# Side-chain replacements in a nanobody designed against ribonuclease VapC

The target is ribonuclease VapC from an Armatimonadota bacterium.

Target sequence: MSQNEFILDSYAMLVFLQKEPGYGRVEALLKRAMSGEVKLHISAINMAEVQYYVIRRGRDAAKILAALEALPFRVESADSYIPAAVELKAKYGIPLPDCFAAAVAQDLKCPLVTGDREFRKLGEAVTVEWLR

Starting nanobody, numbered sequentially along the chain: QVQLQESGGGSVQAGGSLKLSCAASGRTFSKYAIGWFRQAPGQDREFVATIYPDGGTFYADSVKGRFTISRDNAKNTGYLQMNSLKPEDTAVYYCAAEDLGGSEFPFLFVYWGQGTQVTVSS

The two are predicted to dock like this:
């Protein structure tokens, strides 16, 4: 498993955007990605969740959405992960957006950075780096 | 809010130098982190460098040692000195500002200039 690549889900992004506990780890990963030291990935489904949160709050949405696009992520297309995400949903029963994050983590063999407790249900199927 | 305008772009041969300027208007410049990003055709926008209000700097590995970011708060202007330029530095360069104390999302670059073209020929 590569320590130079990480998958973030919407939980991790919202922790960063809202400066919640665990923010410092996400910030450190973003800075390392900005420098070129690491690669960060996020499922398009999870990015959609972040964008929904930004739009729902209303103020400065267009500016914040543009700022999110400047973040150093490889946004992973949802289409190719549908079969894997559906199988994870059927097996573990976690929310479908979480299944997309897990499917990307499995495919790329990278740690998933999150604090969303739903991922505990996956056990060793995905390596999780837990935010506090 | 703050408005940003880049200048100093142009064409130069490999090995040459350019200095970009980022003039800011509106709110107090000294409270913002100033960053430079670049985007080559068909590529994602790439972080280049940032300078914080306290003078601290942070660089992408691809430009470290060749580029120097600076700021002059009295003139409300940020600068990017680009030395030892390579063809792969060819891009539109954008100045951006991070509002560390003012926006709902204070750790994002939320203000952007329109960009200035830098072309490095071999």
């Amino acid at each position: 498993m590569s320590q130079n690549e990480f998958i973030l889900d919407s939980y991790a992004m919202l922790v960063f955007l809202q400066k919640e506990p665990g923010y410092g780890r996400v910030e450190a990963l973003l800075k390392r990605a900005m420098s070129g030291e690491v690669k960060l990935h996020i499922s398009a489904i999870n990015m959609a969740e972040v964008q929904y949160y930004v739009i729902r709050r209303g103020r400065d949405a267009a500016k914040i959405l543009a700022a999110l696009e400047a973040l150093p992520f490889r946004v992973e297309s949802a289409d190719s992960y549908i079969p894997a995400a559906v199988e994870l949903k059927a097996k573990y029963g976690i929310p479908l957006p979480d299944c997309f994050a897990a499917a990307v983590a499995q495919d790329l063999k990278c740690p998933l950075v999150t604090g969303d407790r739903e991922f505990r249900k996956l056990g060793e199927a995905v390596t999780v780096e837990w935010l506090r | 809010q703050v408005q940003l305008q880049e200048s100093g772009g142009g064409s130069v041969q490999a090995g040459g130098s350019l200095k970009l300027s980022c003039a800011a208007s509106g709110r107090t410049f000294s409270k913002y982190a100033i960053g430079w990003f670049r985007q080559a055709p068909g590529q994602d926008r790439e972080f280049v460098a940032t300078i914080y209000p306290d003078g601290g700097t942070f660089y992408a590995d691809s430009v470290k040692g060749r580029f120097t970011i600076s700021r002059d708060n009295a003139k409300n202007t940020g600068y990017l000195q680009m030395n030892s330029l390579k063809p792969e530095d060819t891009a539109v360069y954008y100045c951006a500002a991070e509002d560390l104390g003012g926006s709902e999302f204070p750790f994002l670059f939320v203000y952007w200039g329109q960009g200035t073209q830098v072309t490095v020929s071999s």

All structures, and all judgments of whether binding rises, falls or holds, are computed rather than measured.

## Round 1: Phe58Thr and Glu104Gln

In the starting binder, Phe58 of CDR2 rests against target Lys31 and Ser35, and Glu104 of CDR3 forms a salt bridge with target Arg57. With threonine and glutamine in their places, predicted binding worsens, and the starting sequence remains the working design.

The variant has no reliable pose. Either the smaller surface at 58 or the lost charge at 104 could be responsible.

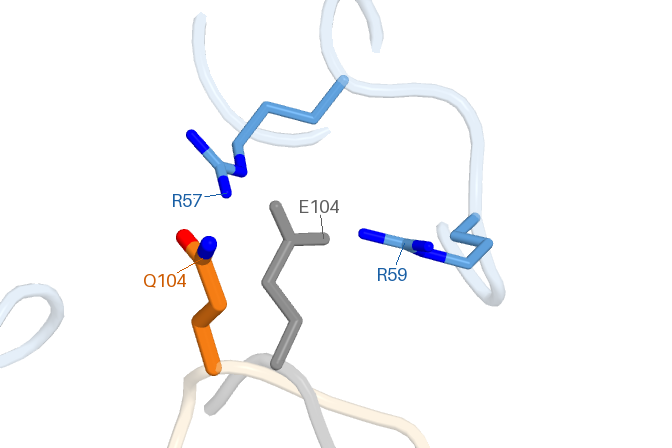
Glu104Gln near target Arg57 and Arg59, with the old side chain in gray, the new one in orange and target residues in blue. Only one of the repeated predictions is pictured each time, with dashes for its possible hydrogen bonds; only those that persist from model to model count as bonds in the text.

## Round 2: Leu108Ile and Val110Phe

Both positions lie in CDR3. Leu108 contacts target Phe16, Leu17, Ala67 and Leu71, while Val110 only grazes target Lys63, Ile64 and Ala67. Once both replacements are introduced, the nanobody is predicted to be a weaker binder, and neither is kept.

Its placement on the target is uncertain. Branching nearer the backbone at 108, or a bulky ring at 110, may fit poorly against these helices.

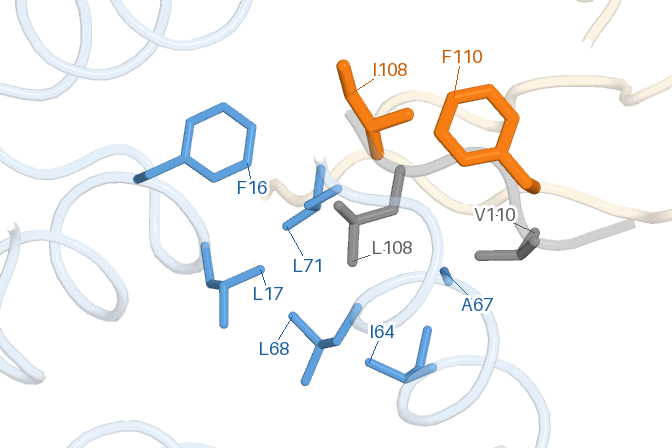
Leu108Ile and Val110Phe overlaid on the earlier pose, near target Phe16, Leu17, Ile64 and Ala67.

## Round 3: Phe105Ile and Val110Leu

Phe105 of CDR3 lies against target Leu17, Tyr53 and Ile64, and Val110 sits at the edge of contact. Given isoleucine at 105 and leucine at 110, the expected binding is greatly improved. The variant becomes the working design.

Ile105 meets target Phe16 and Lys19, and Leu110 packs against target Lys63 and Ile64. Binder Phe107 leaves target Phe16 and Tyr23 for Leu30 and Lys31, and the Glu104 salt bridge disappears. The loop appears to settle into a better hydrophobic fit, although neither replacement can be credited alone.

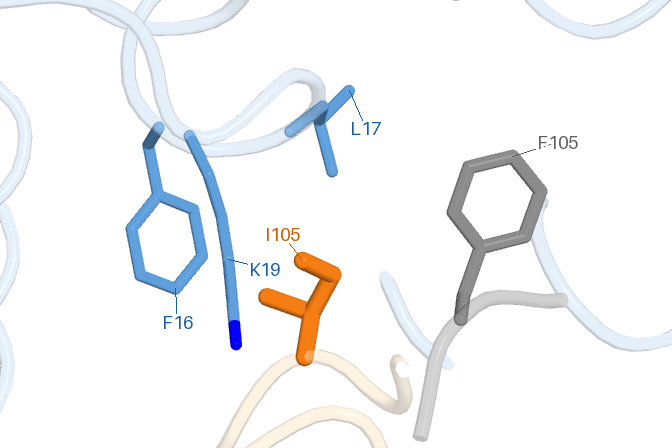
Phe105Ile with the old binder overlaid on the new pose, near target Phe16, Leu17 and Lys19.

## Round 4: Tyr59Arg and Phe107Leu

Tyr59 of CDR2 brushes target Ser35, while Phe107 of CDR3 covers target Leu30, Lys31 and Met34. The predicted verdict on these replacements is much worse binding, so the working design stands.

Arg59 remains peripheral. Leu107 keeps the ring's partners and adds target Glu27, but binder Ile105 loses target Lys19. Leucine may fill the site less well, or arginine may be unfavorable near target Lys31.

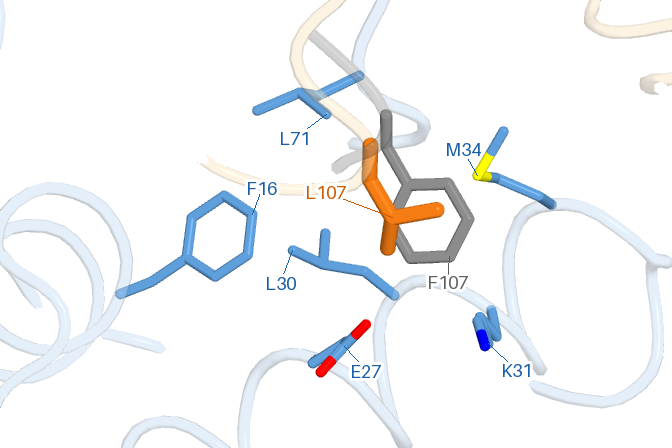
Phe107Leu among target Glu27, Leu30, Lys31 and Met34.

## Round 5: Phe107Leu

Here only Phe107, the ring against target Leu30, Lys31 and Met34, is replaced. With leucine there, the nanobody is predicted to be a far weaker binder, and phenylalanine stays.

No dependable pose emerges. This replacement is enough to cause a large predicted loss without Tyr59Arg, plausibly because leucine lacks the ring's broad, flat surface.

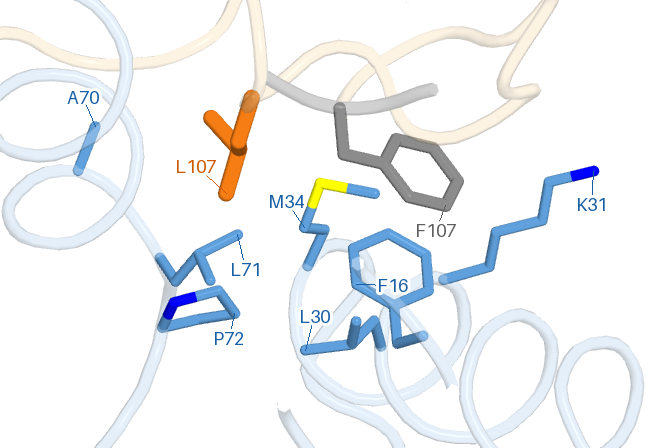
Phe107Leu near target Phe16, Leu30, Lys31 and Met34.

## Round 6: Phe58Trp and Ile105Leu

Binder Phe58 now touches target Lys31, Met34 and Ser35, and Ile105 touches target Phe16 and Lys19. Given tryptophan and leucine, respectively, the expected binding is sharply diminished. Both are discarded.

Trp58 retains the same partners, whereas Leu105 keeps target Lys19 but trades Phe16 for Leu17 and Tyr23. The larger ring or the shifted packing could each account for the decline.

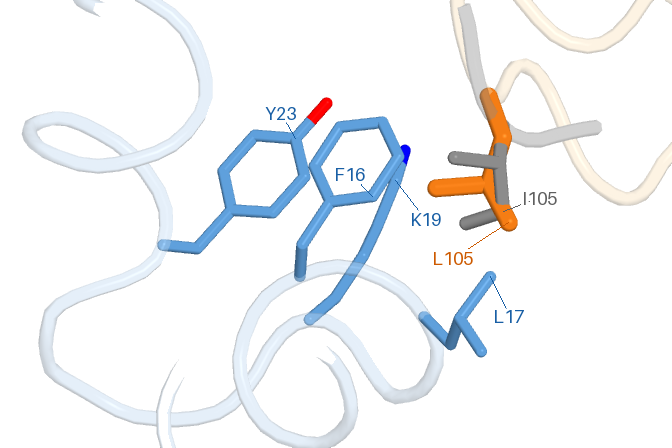
Ile105Leu beside target Phe16, Leu17, Lys19 and Tyr23.

## Round 7: Ala33Gly and Ser103Thr

Ala33 of CDR1 makes no persistent target contact, and Ser103 of CDR3 only skims target Lys19. The computed verdict on this pair is improved binding, and both enter the working design.

Neither new residue stays in contact with the target, so contacts do not explain the gain. An indirect effect on loop shape is possible.

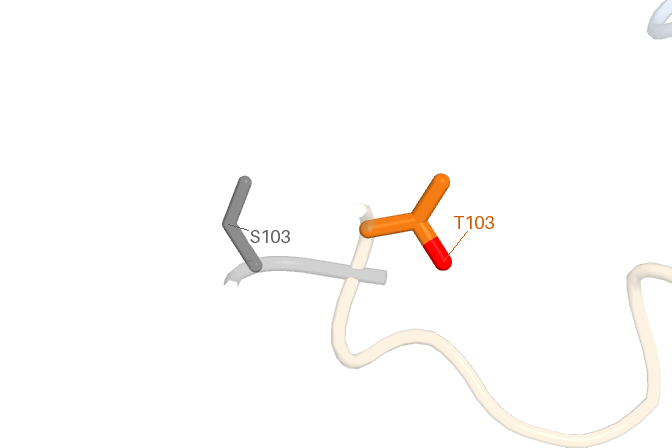
Ser103Thr, with no target residue close enough to be drawn.

## Round 8: Gly102Ser

Gly102 of CDR3 has no lasting contact with the target. Once serine is introduced, the nanobody is predicted to be a tighter binder, and the replacement is carried forward.

Ser102 also stays clear of the target, and framework Phe37 loses its contact with target Met34. Neither observation explains the gain. Serine allows fewer backbone conformations than glycine and may steady the loop.

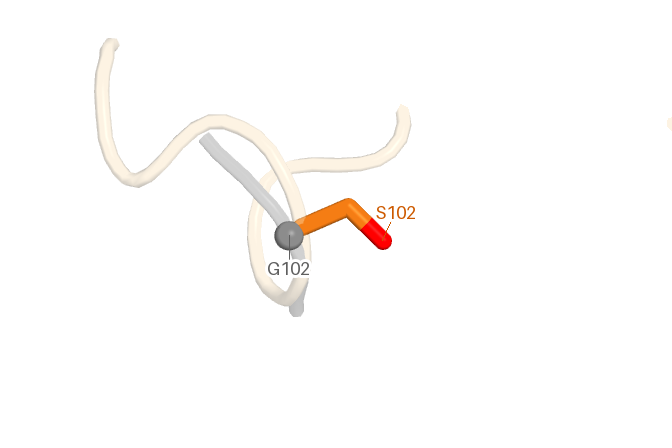
Gly102Ser, with no target residue near enough to appear.

## Round 9: Pro106Met and Phe109Ile

Within CDR3, Pro106 rests on target Glu27, and Phe109 lightly touches target Met34 and Ala67. Given methionine at 106 and isoleucine at 109, the expected binding is greatly diminished, and the working design is unchanged.

The complex cannot be placed with confidence. Proline's rigidity or the ring at 109 may support the loop that presents binder Phe107 and Leu108.

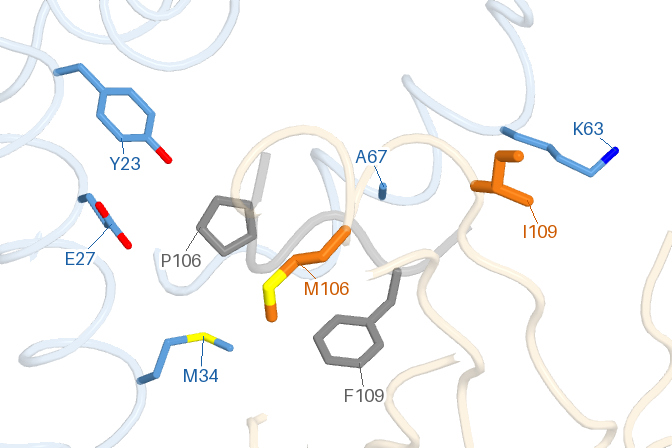
Pro106Met and Phe109Ile overlaid on the earlier pose, near target Glu27, Met34 and Ala67.

## Round 10: Phe58Tyr and Leu108Asn

Binder Phe58 lies over target Lys31, Met34 and Ser35, while Leu108 contacts target Leu17 and Ala67. The predicted verdict on tyrosine and asparagine here is much worse binding. Neither is retained.

The pose is unresolved. A polar amide is a poor chemical match for the nonpolar patch around 108, although the added hydroxyl at 58 may also contribute.

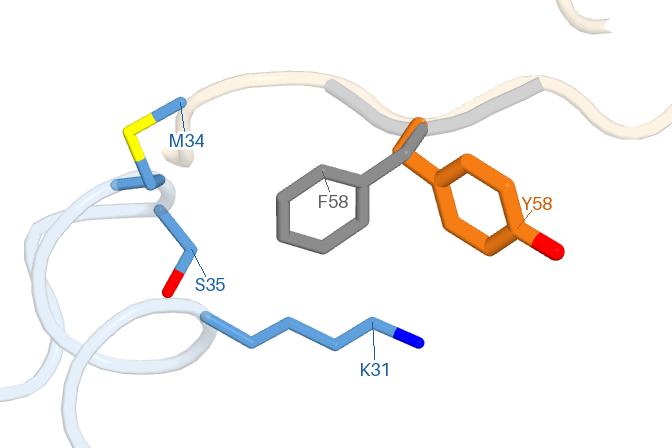
Phe58Tyr overlaid on the earlier pose, beside target Lys31, Met34 and Ser35.

## Round 11: Phe107Leu

This replacement returns in a working design that now carries Gly33, Ser102 and Thr103, with Phe107 still against target Leu30, Lys31 and Met34. Once leucine is introduced, the nanobody is predicted to bind far more weakly, and the ring is kept.

Leu107 touches target Phe16, Leu30 and Lys31 but not Met34, and binder Pro106 loses target Glu27. Leucine's contacts vary between rounds while the penalty persists, suggesting that the ring's size and shape matter.

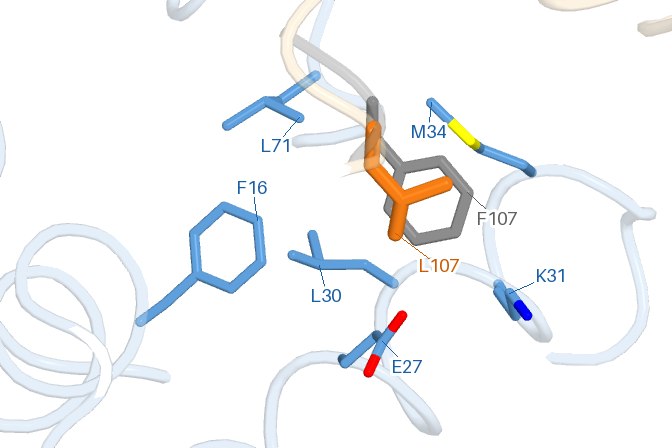
Phe107Leu surrounded by target Phe16, Leu30, Lys31 and Met34.

## Round 12: Phe58Leu

The binder's ring at 58, against target Lys31, Met34 and Ser35, is replaced alone. Given leucine, the expected binding is essentially unaltered, and the working design keeps phenylalanine.

Leu58 holds target Lys31 and Met34 but releases Ser35. Nonpolar contact with the lysine's hydrocarbon stem and the methionine seems sufficient, without any need for aromaticity.

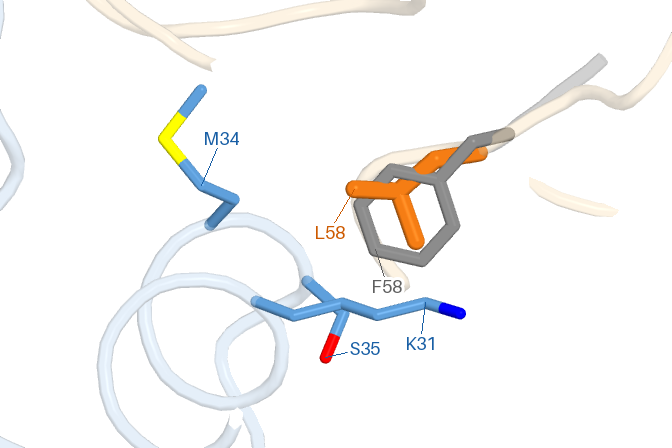
Phe58Leu next to target Lys31, Met34 and Ser35.

## Round 13: Leu108Val

Binder Leu108, which packs against target Leu17 and Ala67, is shortened to valine. The computed verdict is worse binding, so leucine remains.

Val108 only grazes target Phe16 and Ala67, and renewed contact between binder Phe37 and target Met34 does not compensate. Valine is probably too short to fill the site.

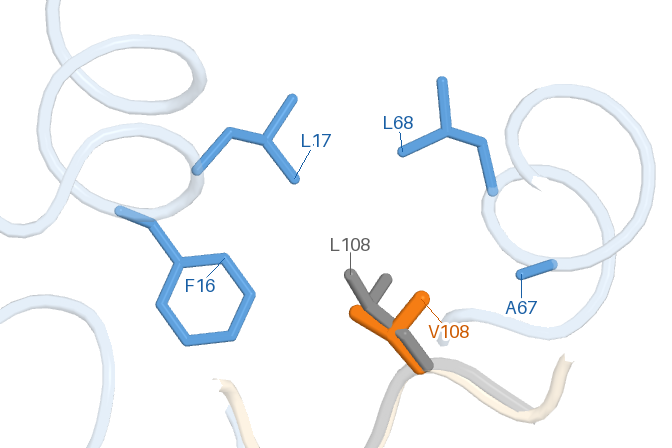
Leu108Val near target Phe16, Leu17, Ala67 and Leu68.

## Round 14: Leu108Tyr

The same binder leucine, between target Leu17 and Ala67, gives way to a phenolic ring. With tyrosine introduced, the nanobody is predicted to be a much weaker binder, and the replacement is dropped.

No reliable pose is found. Tyrosine may be too large or too polar; together with the valine result, this suggests a site closely matched to leucine.

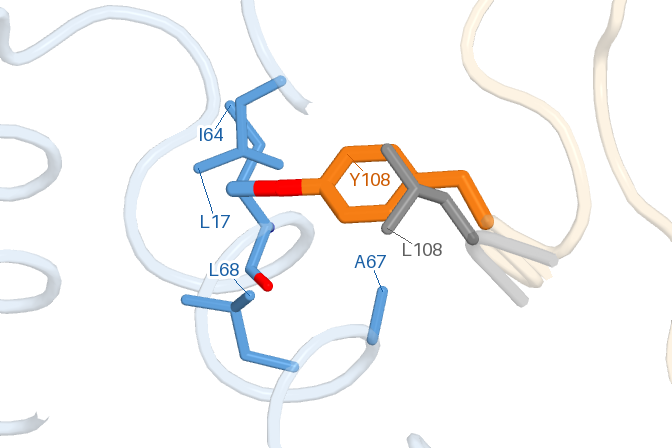
Leu108Tyr near target Leu17, Ile64, Ala67 and Leu68.

## Round 15: Tyr52Leu and Phe58Tyr

In CDR2, Tyr52 has no stable target contact, while Phe58 covers target Lys31, Met34 and Ser35. Given both replacements, the expected binding is strongly diminished, and the working design stands.

Leu52 stays away from the target, and Tyr58 retains only target Lys31. The hydroxyl may displace the ring from Met34, but a structural role for binder Tyr52 cannot be excluded.

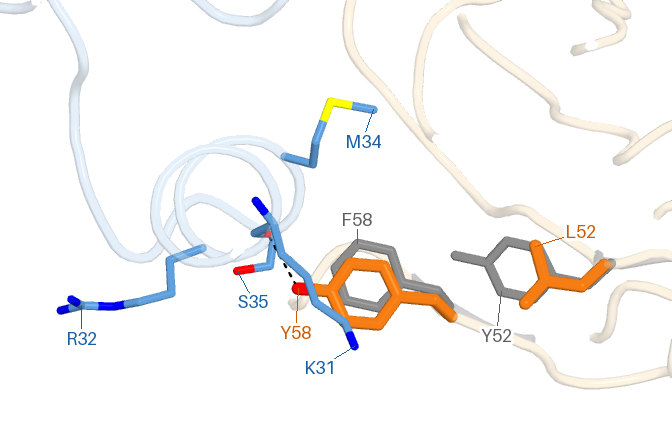
Phe58Tyr and Tyr52Leu, with target Lys31, Arg32, Met34 and Ser35.

## The resulting design

The best design carries Ala33Gly, Gly102Ser, Ser103Thr, Phe105Ile and Val110Leu. It is predicted to bind far better than the starting nanobody, with a confidently modelled interface.

Final sequence: QVQLQESGGGSVQAGGSLKLSCAASGRTFSKYGIGWFRQAPGQDREFVATIYPDGGTFYADSVKGRFTISRDNAKNTGYLQMNSLKPEDTAVYYCAAEDLGSTEIPFLFLYWGQGTQVTVSS

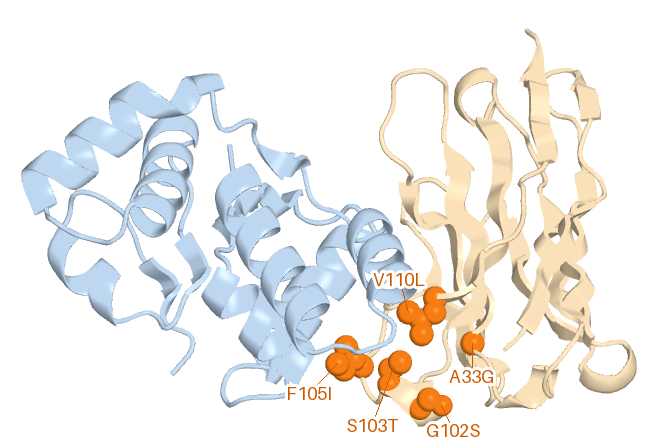
The final complex, with the target in pale blue, the binder in pale orange and side chains that differ from the start as orange spheres.

## What the predictions favor for this target

The predictions favor a largely hydrophobic CDR3 laid across the target's helices. Binder position 107 prefers phenylalanine against target Leu30, Lys31 and Met34, and 108 prefers leucine against target Leu17 and Ala67. Ile105, on target Phe16, Leu17 and Lys19, and Leu110, on target Lys63 and Ile64, are favored as a pair. Position 58 accepts phenylalanine or leucine over target Lys31 and Met34.

Around this core, binder Phe47, Tyr111 and Trp112 meet target Met34, Lys63 and Ala70, respectively. Backbone hydrogen bonds link binder Asp61 to target Ser35 and binder Glu104 to target Lys19; the original salt bridge appears dispensable. Away from the interface, Ser102 and the Gly33–Thr103 pair are favored, possibly through loop shape.

The clearest choices to avoid are leucine at binder position 107 and valine or tyrosine at 108. Threonine, tyrosine or tryptophan at 58, isoleucine or asparagine at 108, and replacement of Pro106 or Phe109 also accompany weaker predicted binding, but only in pairs that leave their individual effects uncertain.